# Reading a nanobody interface on ATP synthase subunit delta

A glutamate on a helix of ATP synthase subunit delta from Breznakia sits at the centre of this binding site, surrounded by CDR1 and CDR2 of the starting nanobody.

Target: MASLAAVRYSQALFELGKEEKKLDVFKKDLENIDNVILENQELSQVLKHPQVEKEDRKAILVKIFKDVDPLIINFLKLLVDRNRFQSIHEIKKDYIHLYNEFNGIEIAYVYSAKSLDDEELSSIVKILEKRFDKKIEVKTRIDETLLAGIRIKVHGEVLDNTIENQMNRMKEQVVKKVL

Starting nanobody: QVQLQESGGGLVQAGGSLTLSCAVSGLTFRINTIGWFRQAPGKEREFVAAILLSIGFKYYTDSVKGRFTISRDNAKNTVFLQMNSLKPEDTAVYYCAALLPGEGADFINLGSYNYWGQGTQVTVSS

Computed backbone of the complex, before any changes:
Amino acid sequence: MASLAAVRYSQALFELGKEEKKLDVFKKDLENIDNVILENQELSQVLKHPQVEKEDRKAILVKIFKDVDPLIINFLKLLVDRNRFQSIHEIKKDYIHLYNEFNGIEIAYVYSAKSLDDEELSSIVKILEKRFDKKIEVKTRIDETLLAGIRIKVHGEVLDNTIENQMNRMKEQVVKKVL
Amino acid sequence: QVQLQESGGGLVQAGGSLTLSCAVSGLTFRINTIGWFRQAPGKEREFVAAILLSIGFKYYTDSVKGRFTISRDNAKNTVFLQMNSLKPEDTAVYYCAALLPGEGADFINLGSYNYWGQGTQVTVSS
């Protein structure tokens, strides 16, 4: 129910972004707005509070997000008018999904015990782009619980030790180095 | 620990003005919201006004809009309630309260507030 309504809002915003040639601006603005709201409980409470007048909620949006594209501000005001502001996170997530599909981008999460240098990241991107025939955007995470190697999560798949010569070692020896 | 102390109450004639102060001390960096509540004799404690400190948002119950103004002194950890055009029905003990971050917190709901002052009496005569 709320998910279906959120999809309609994100689709409408995405079509507007295409028409205005602002897909990147809208993506950046939605990410910023979502982060600010997640980090500020008071702001989140005010924007969703049924006893706070809609005009007061809109005023705080303009005050807080004055560097955001005017079309995005108008979109946020529309969400206030429709009592749908609580869906803003879901709308942002679905917009990012539409954005990535339109641009042929796949997100790969790369976990490693220590920081990867630029050459290692570039090699990972090249391998993944060839494997999936898509642009790959890598997001790195340090996972100190990994004993060795790299874990890659992309397209619903897990690719362990792909870059660090997995084919030279049995997967179980690296993962289960209990012996 | 947060400690709150109200002051500035007293007796005033209808149409008059008073300024209440709420001095806040202790671990004040954790406070999201300062609220004012009041309790008339024989009545339940009710919301009057709040200031949401991180965003500067001020909210008032309908019966005091346009007459009361909440504000803060950035230098002294003090929140004020300026009460103008006072009416006999404004007679009550006024409390300030502090709300800390937490899931489900509601700045209008007295049950959400973690720390309370001892109250100051405001009496408005006809």

All structures here are predicted, and each outcome comes from comparing computed interfaces, not from measurement. Numbering runs sequentially along each chain, without an antibody scheme. Each round makes substitutions in the incumbent, the best design so far.

## CDR2 and its neighbours

Round 1 makes L52Y+I55W+Y59Q+G102H. The binder's L52 packs on the central glutamate, target E42, while I55 lies against target E42, L43 and I64 and bonds through the backbone to K63. Y59 contacts target Q51 and V52, and G102 has a backbone hydrogen bond to target Q41. The variant underperforms badly in silico and has no reliable pose. Larger rings may crowd the site, but no single substitution can be blamed.

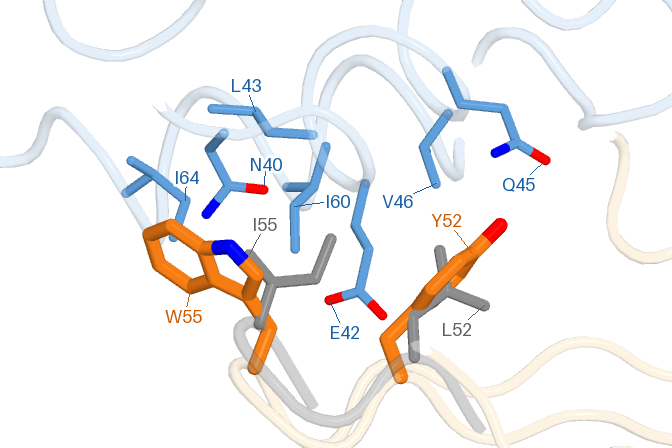
I55W and L52Y overlaid on the incumbent's pose near target E42, L43 and I64, with old side chains gray, new ones orange and target residues blue. In every panel, a dashed line is a polar contact in that particular model; the text follows the consensus of the predictions, so the two can differ.

Round 2 tries I34M, at a CDR1 position with no lasting target contact. Predicted binding is essentially unchanged, so the incumbent stays. Methionine makes no steady contact either, which probably explains the indifference.

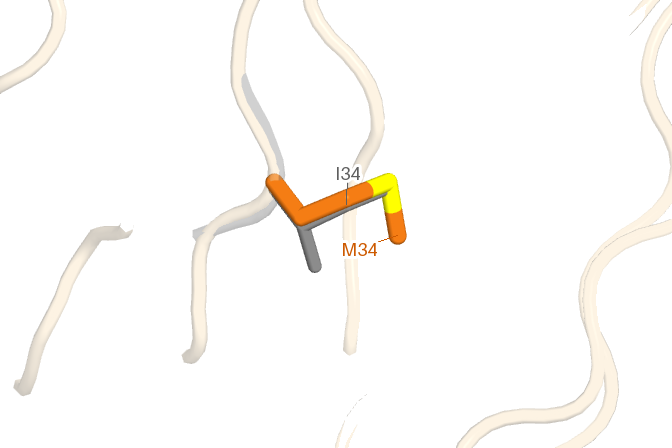
I34M, with no target residue near enough to draw.

Round 3 introduces G56D in CDR2, where the glycine only grazes target K63. This is predicted to strengthen binding and becomes the incumbent. The aspartate forms a salt bridge and a backbone hydrogen bond with K63. The likely benefit is a negative charge placed within reach of the lysine's positive one.

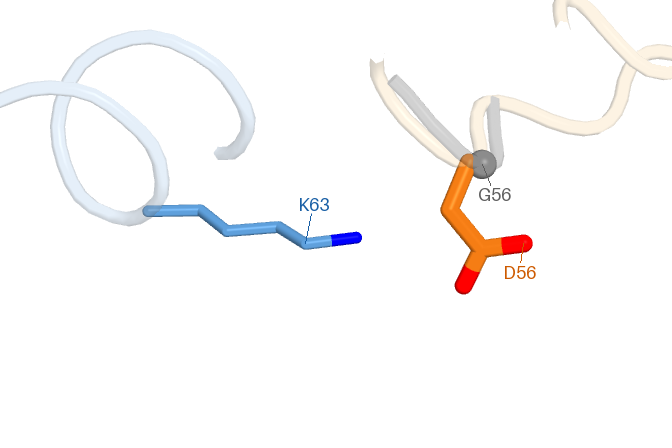
G56D beside target K63.

## The CDR3 edge and the hydrophobic patch

Round 4 combines R30I+A105T+I108L+S112D. The binder's R30 and S112 have no steady target contacts, A105 makes a backbone hydrogen bond to target Q45, and I108 rests on target H49 and Q51. The variant performs on a par with the incumbent in silico and is set aside. T105 keeps the backbone bond and adds a hydrogen bond to Q41, L108 packs as isoleucine did, and the other two remain out of contact. The interface seems largely preserved.

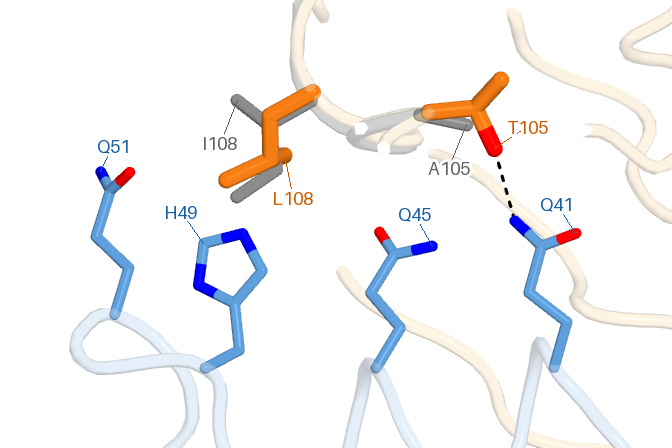
I108L and A105T with target Q41, Q45, H49 and Q51.

Round 5 makes N32Q+S54M+I55L+F57V. The binder's N32 packs on target E42, and S54 hydrogen-bonds to target N40 and E42. I55 and F57 cover a largely hydrophobic patch, with F57 on target V46, V52 and D56. Binding is predicted to weaken sharply, and the model cannot place the variant with confidence. Losing the serine hydroxyl and shrinking the aromatic side chain are both plausible causes, though neither is isolated.

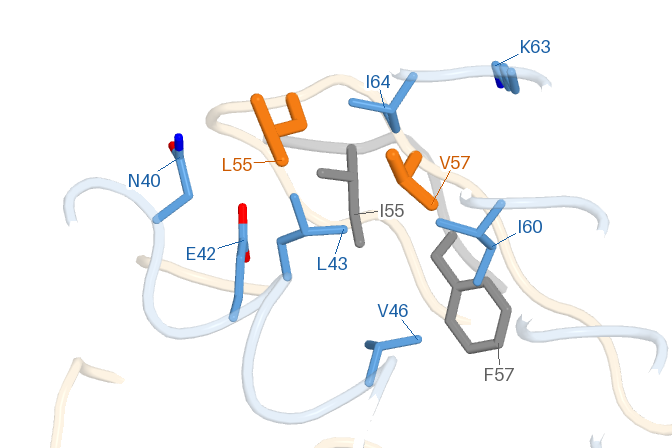
I55L and F57V near target L43, V46, I60 and I64.

## CDR3 along the glutamines

Round 6 tests A105T alone, replacing the alanine whose backbone bonds to target Q45. It leaves predicted binding about level and is not kept. Threonine again adds a hydrogen bond to target Q41. An exposed bond like this may gain little because water can satisfy the same groups.

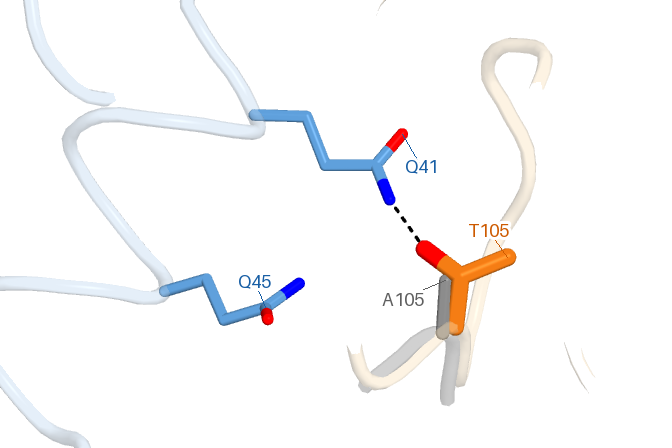
A105T with target Q41 and Q45.

Round 7 brings E103P, at a CDR3 residue that has no consistent target contact. The variant outperforms the incumbent in silico and replaces it. Proline makes no steady contact here either, so contacts do not explain the gain. It may stiffen the loop, or removing a negative charge may help near target E42.

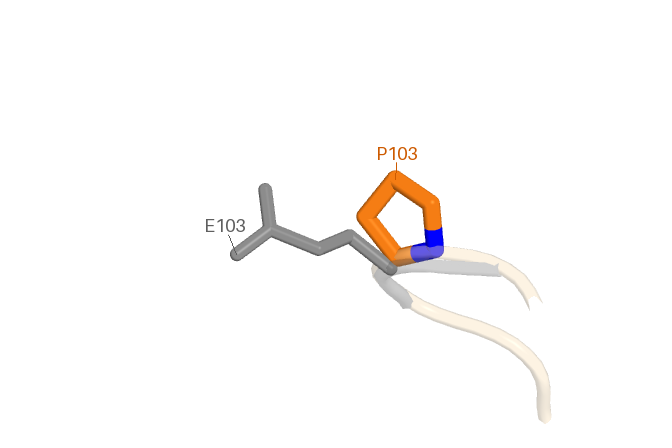
E103P, with no target residue within drawing range.

Round 8 applies A105T to this proline-bearing loop, where alanine still makes its backbone bond to target Q45. The prediction barely moves, and alanine stays. The added bond to target Q41 reappears, again with little apparent value.

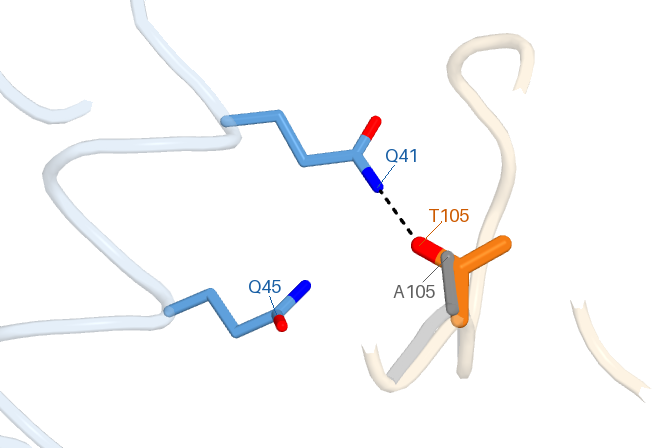
A105T alongside target Q41 and Q45.

## Around E42 and out to H49

Round 9 makes L53M+D56E+P101L+G102F. The binder's L53 and G102 form backbone hydrogen bonds to target E42 and Q41 respectively, its D56 pairs with target K63, and P101 brushes Q41. This set is predicted to weaken binding and is dropped. L101 now packs on E42 and I55 gains target V46, but M53, E56 and F102 only skim their former partners. N32 also loses E42, and F57 loses target D56. The new packing apparently fails to repay these losses, which include the salt bridge.

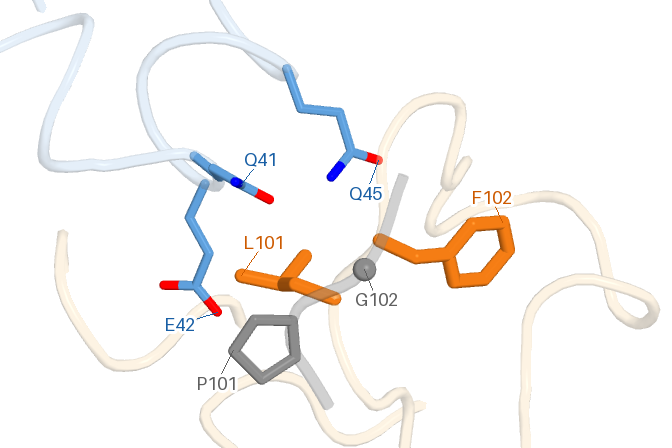
P101L and G102F near target Q41, E42 and Q45.

Round 10 tries L53P+S54D+D106E+F107G. The binder's L53 and S54 bond to target E42, D106 hydrogen-bonds to target H49, and F107 packs on target Q45 and H49, with a backbone bond to Q45. In silico the variant underperforms by a wide margin, with no dependable pose. Several explanations are possible: proline cannot donate a backbone hydrogen bond, aspartate could repel E42, and glycine removes the ring's packing surface.

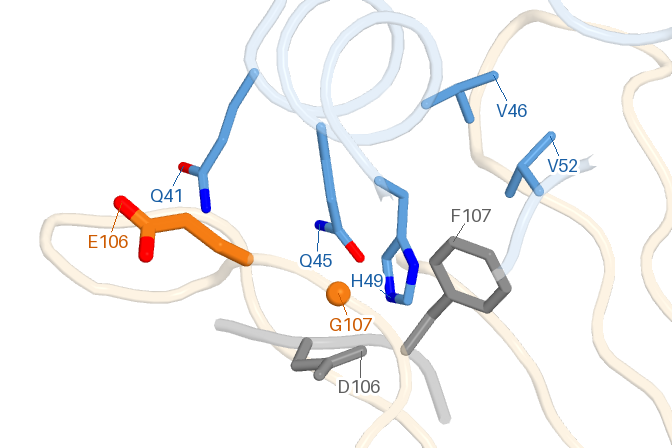
F107G and D106E, overlaid on the incumbent's pose, with target Q45, V46, H49 and V52.

Round 11 combines L52F+I55M+P101L+I108L. The binder's L52 lies on target E42, and I55 on target E42, L43, I60 and I64. P101 grazes target Q41, while I108 meets target H49 and Q51. A large loss of binding is predicted, and the pose is uncertain. Because P101L and I108L each appeared earlier in variants that kept a pose, suspicion falls on the shapes of F52 and M55.

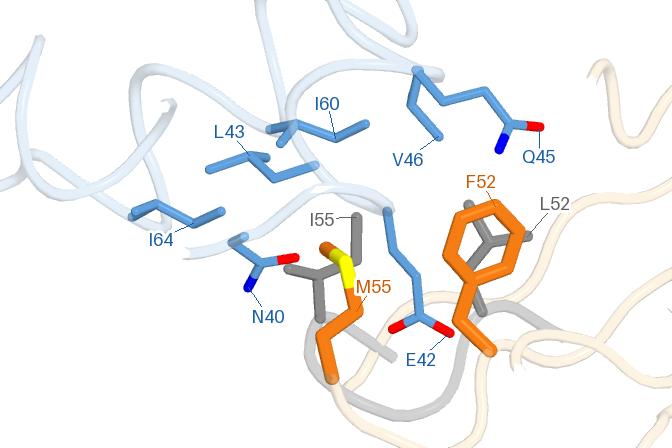
I55M and L52F near target E42, L43, I60 and I64.

Round 12 tests G102N, at the glycine whose backbone bonds to target Q41. The variant roughly matches the incumbent in silico and is not adopted. Asparagine preserves that bond, suggesting that it does not require glycine.

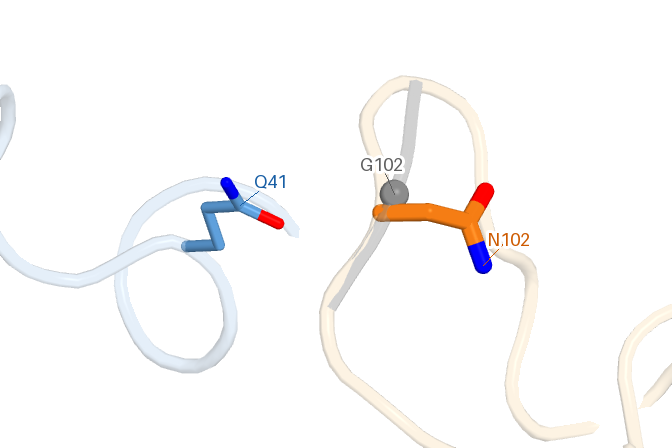
G102N next to target Q41.

Round 13 makes N32L, changing the CDR1 asparagine that packs on target E42. The variant underperforms in silico, so asparagine remains. Leucine scarcely reaches E42, and the binder's S54 loses its hydrogen bond to target N40 and its backbone bond to E42. The polar asparagine may therefore help organize the neighbouring CDR2 network.

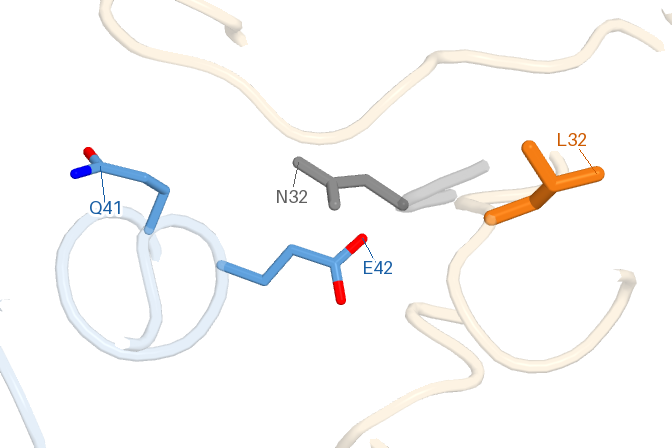
N32L with target Q41 and E42.

Round 14 introduces L52R, replacing the leucine that packs against target E42. This substitution alone is predicted to weaken binding severely, leaving no trustworthy pose. Arginine might seem a natural partner for glutamate, but this position probably needs a compact nonpolar fit. That reading also agrees with the variants carrying tyrosine or phenylalanine here.

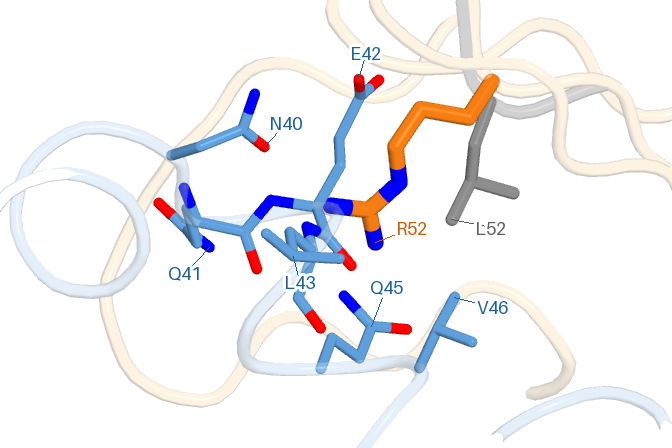
L52R overlaid on the incumbent's pose, near target E42, L43, Q45 and V46.

Round 15 makes I34M+L53S+G102R+A105T. The binder's I34 has no steady contact, while L53, G102 and A105 make backbone bonds to target E42, Q41 and Q45 respectively. The combination outperforms the incumbent in silico and is carried forward. M34 stays out of contact, S53 and R102 only brush their partners, and T105 adds a further hydrogen bond to Q45.

Elsewhere, the binder's T33 gains a backbone bond to target E42, I55 gains target V46 and F57 gains target I60, while N32 loses E42 and F57 loses target D56. The loops seem to settle slightly differently. I34M and A105T were each neutral alone, so the gain may come from L53S, G102R or the combination.

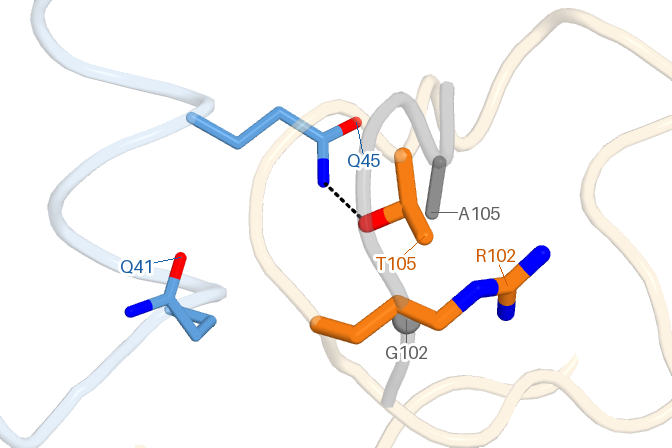
A105T and G102R with target Q41 and Q45.

## The whole interface

The best design comes from round 15 and carries I34M+L53S+G56D+G102R+E103P+A105T. It has a confidently modelled interface and far outperforms the starting nanobody in silico.

Final nanobody: QVQLQESGGGLVQAGGSLTLSCAVSGLTFRINTMGWFRQAPGKEREFVAAILSSIDFKYYTDSVKGRFTISRDNAKNTVFLQMNSLKPEDTAVYYCAALLPRPGTDFINLGSYNYWGQGTQVTVSS

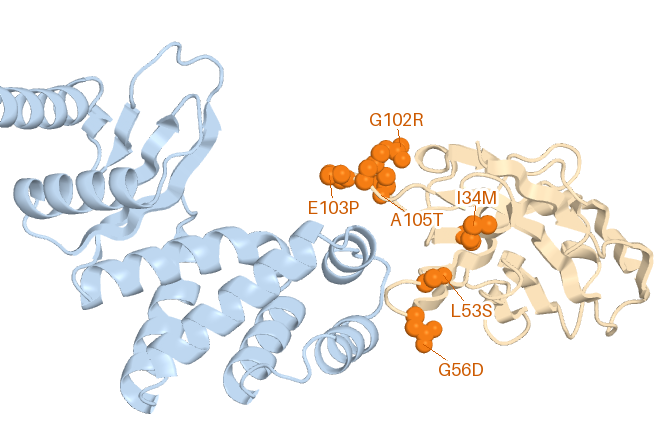
The final complex, with the target pale blue, the binder pale orange and side chains that differ from the start as orange spheres.

The predictions favor surrounding target E42 with small hydrogen-bonding side chains, the binder's T33 and S54, plus a compact leucine at 52, with asparagine retained at 32. Target L43, V46, V52 and I60 take hydrophobic packing from I55 and F57. Along target Q45, H49 and Q51, the favored design keeps aromatic Y59 and F107, polar D106 and aliphatic I108, although these were never varied singly.

Aspartate at binder position 56 and proline at 103 each help on their own in the model. In the final structure, P103 packs on target Q41, but the salt bridge to K63 is no longer a steady contact. The predictions argue against arginine at binder position 52, leucine at 32, and changing several core CDR2 contacts at once.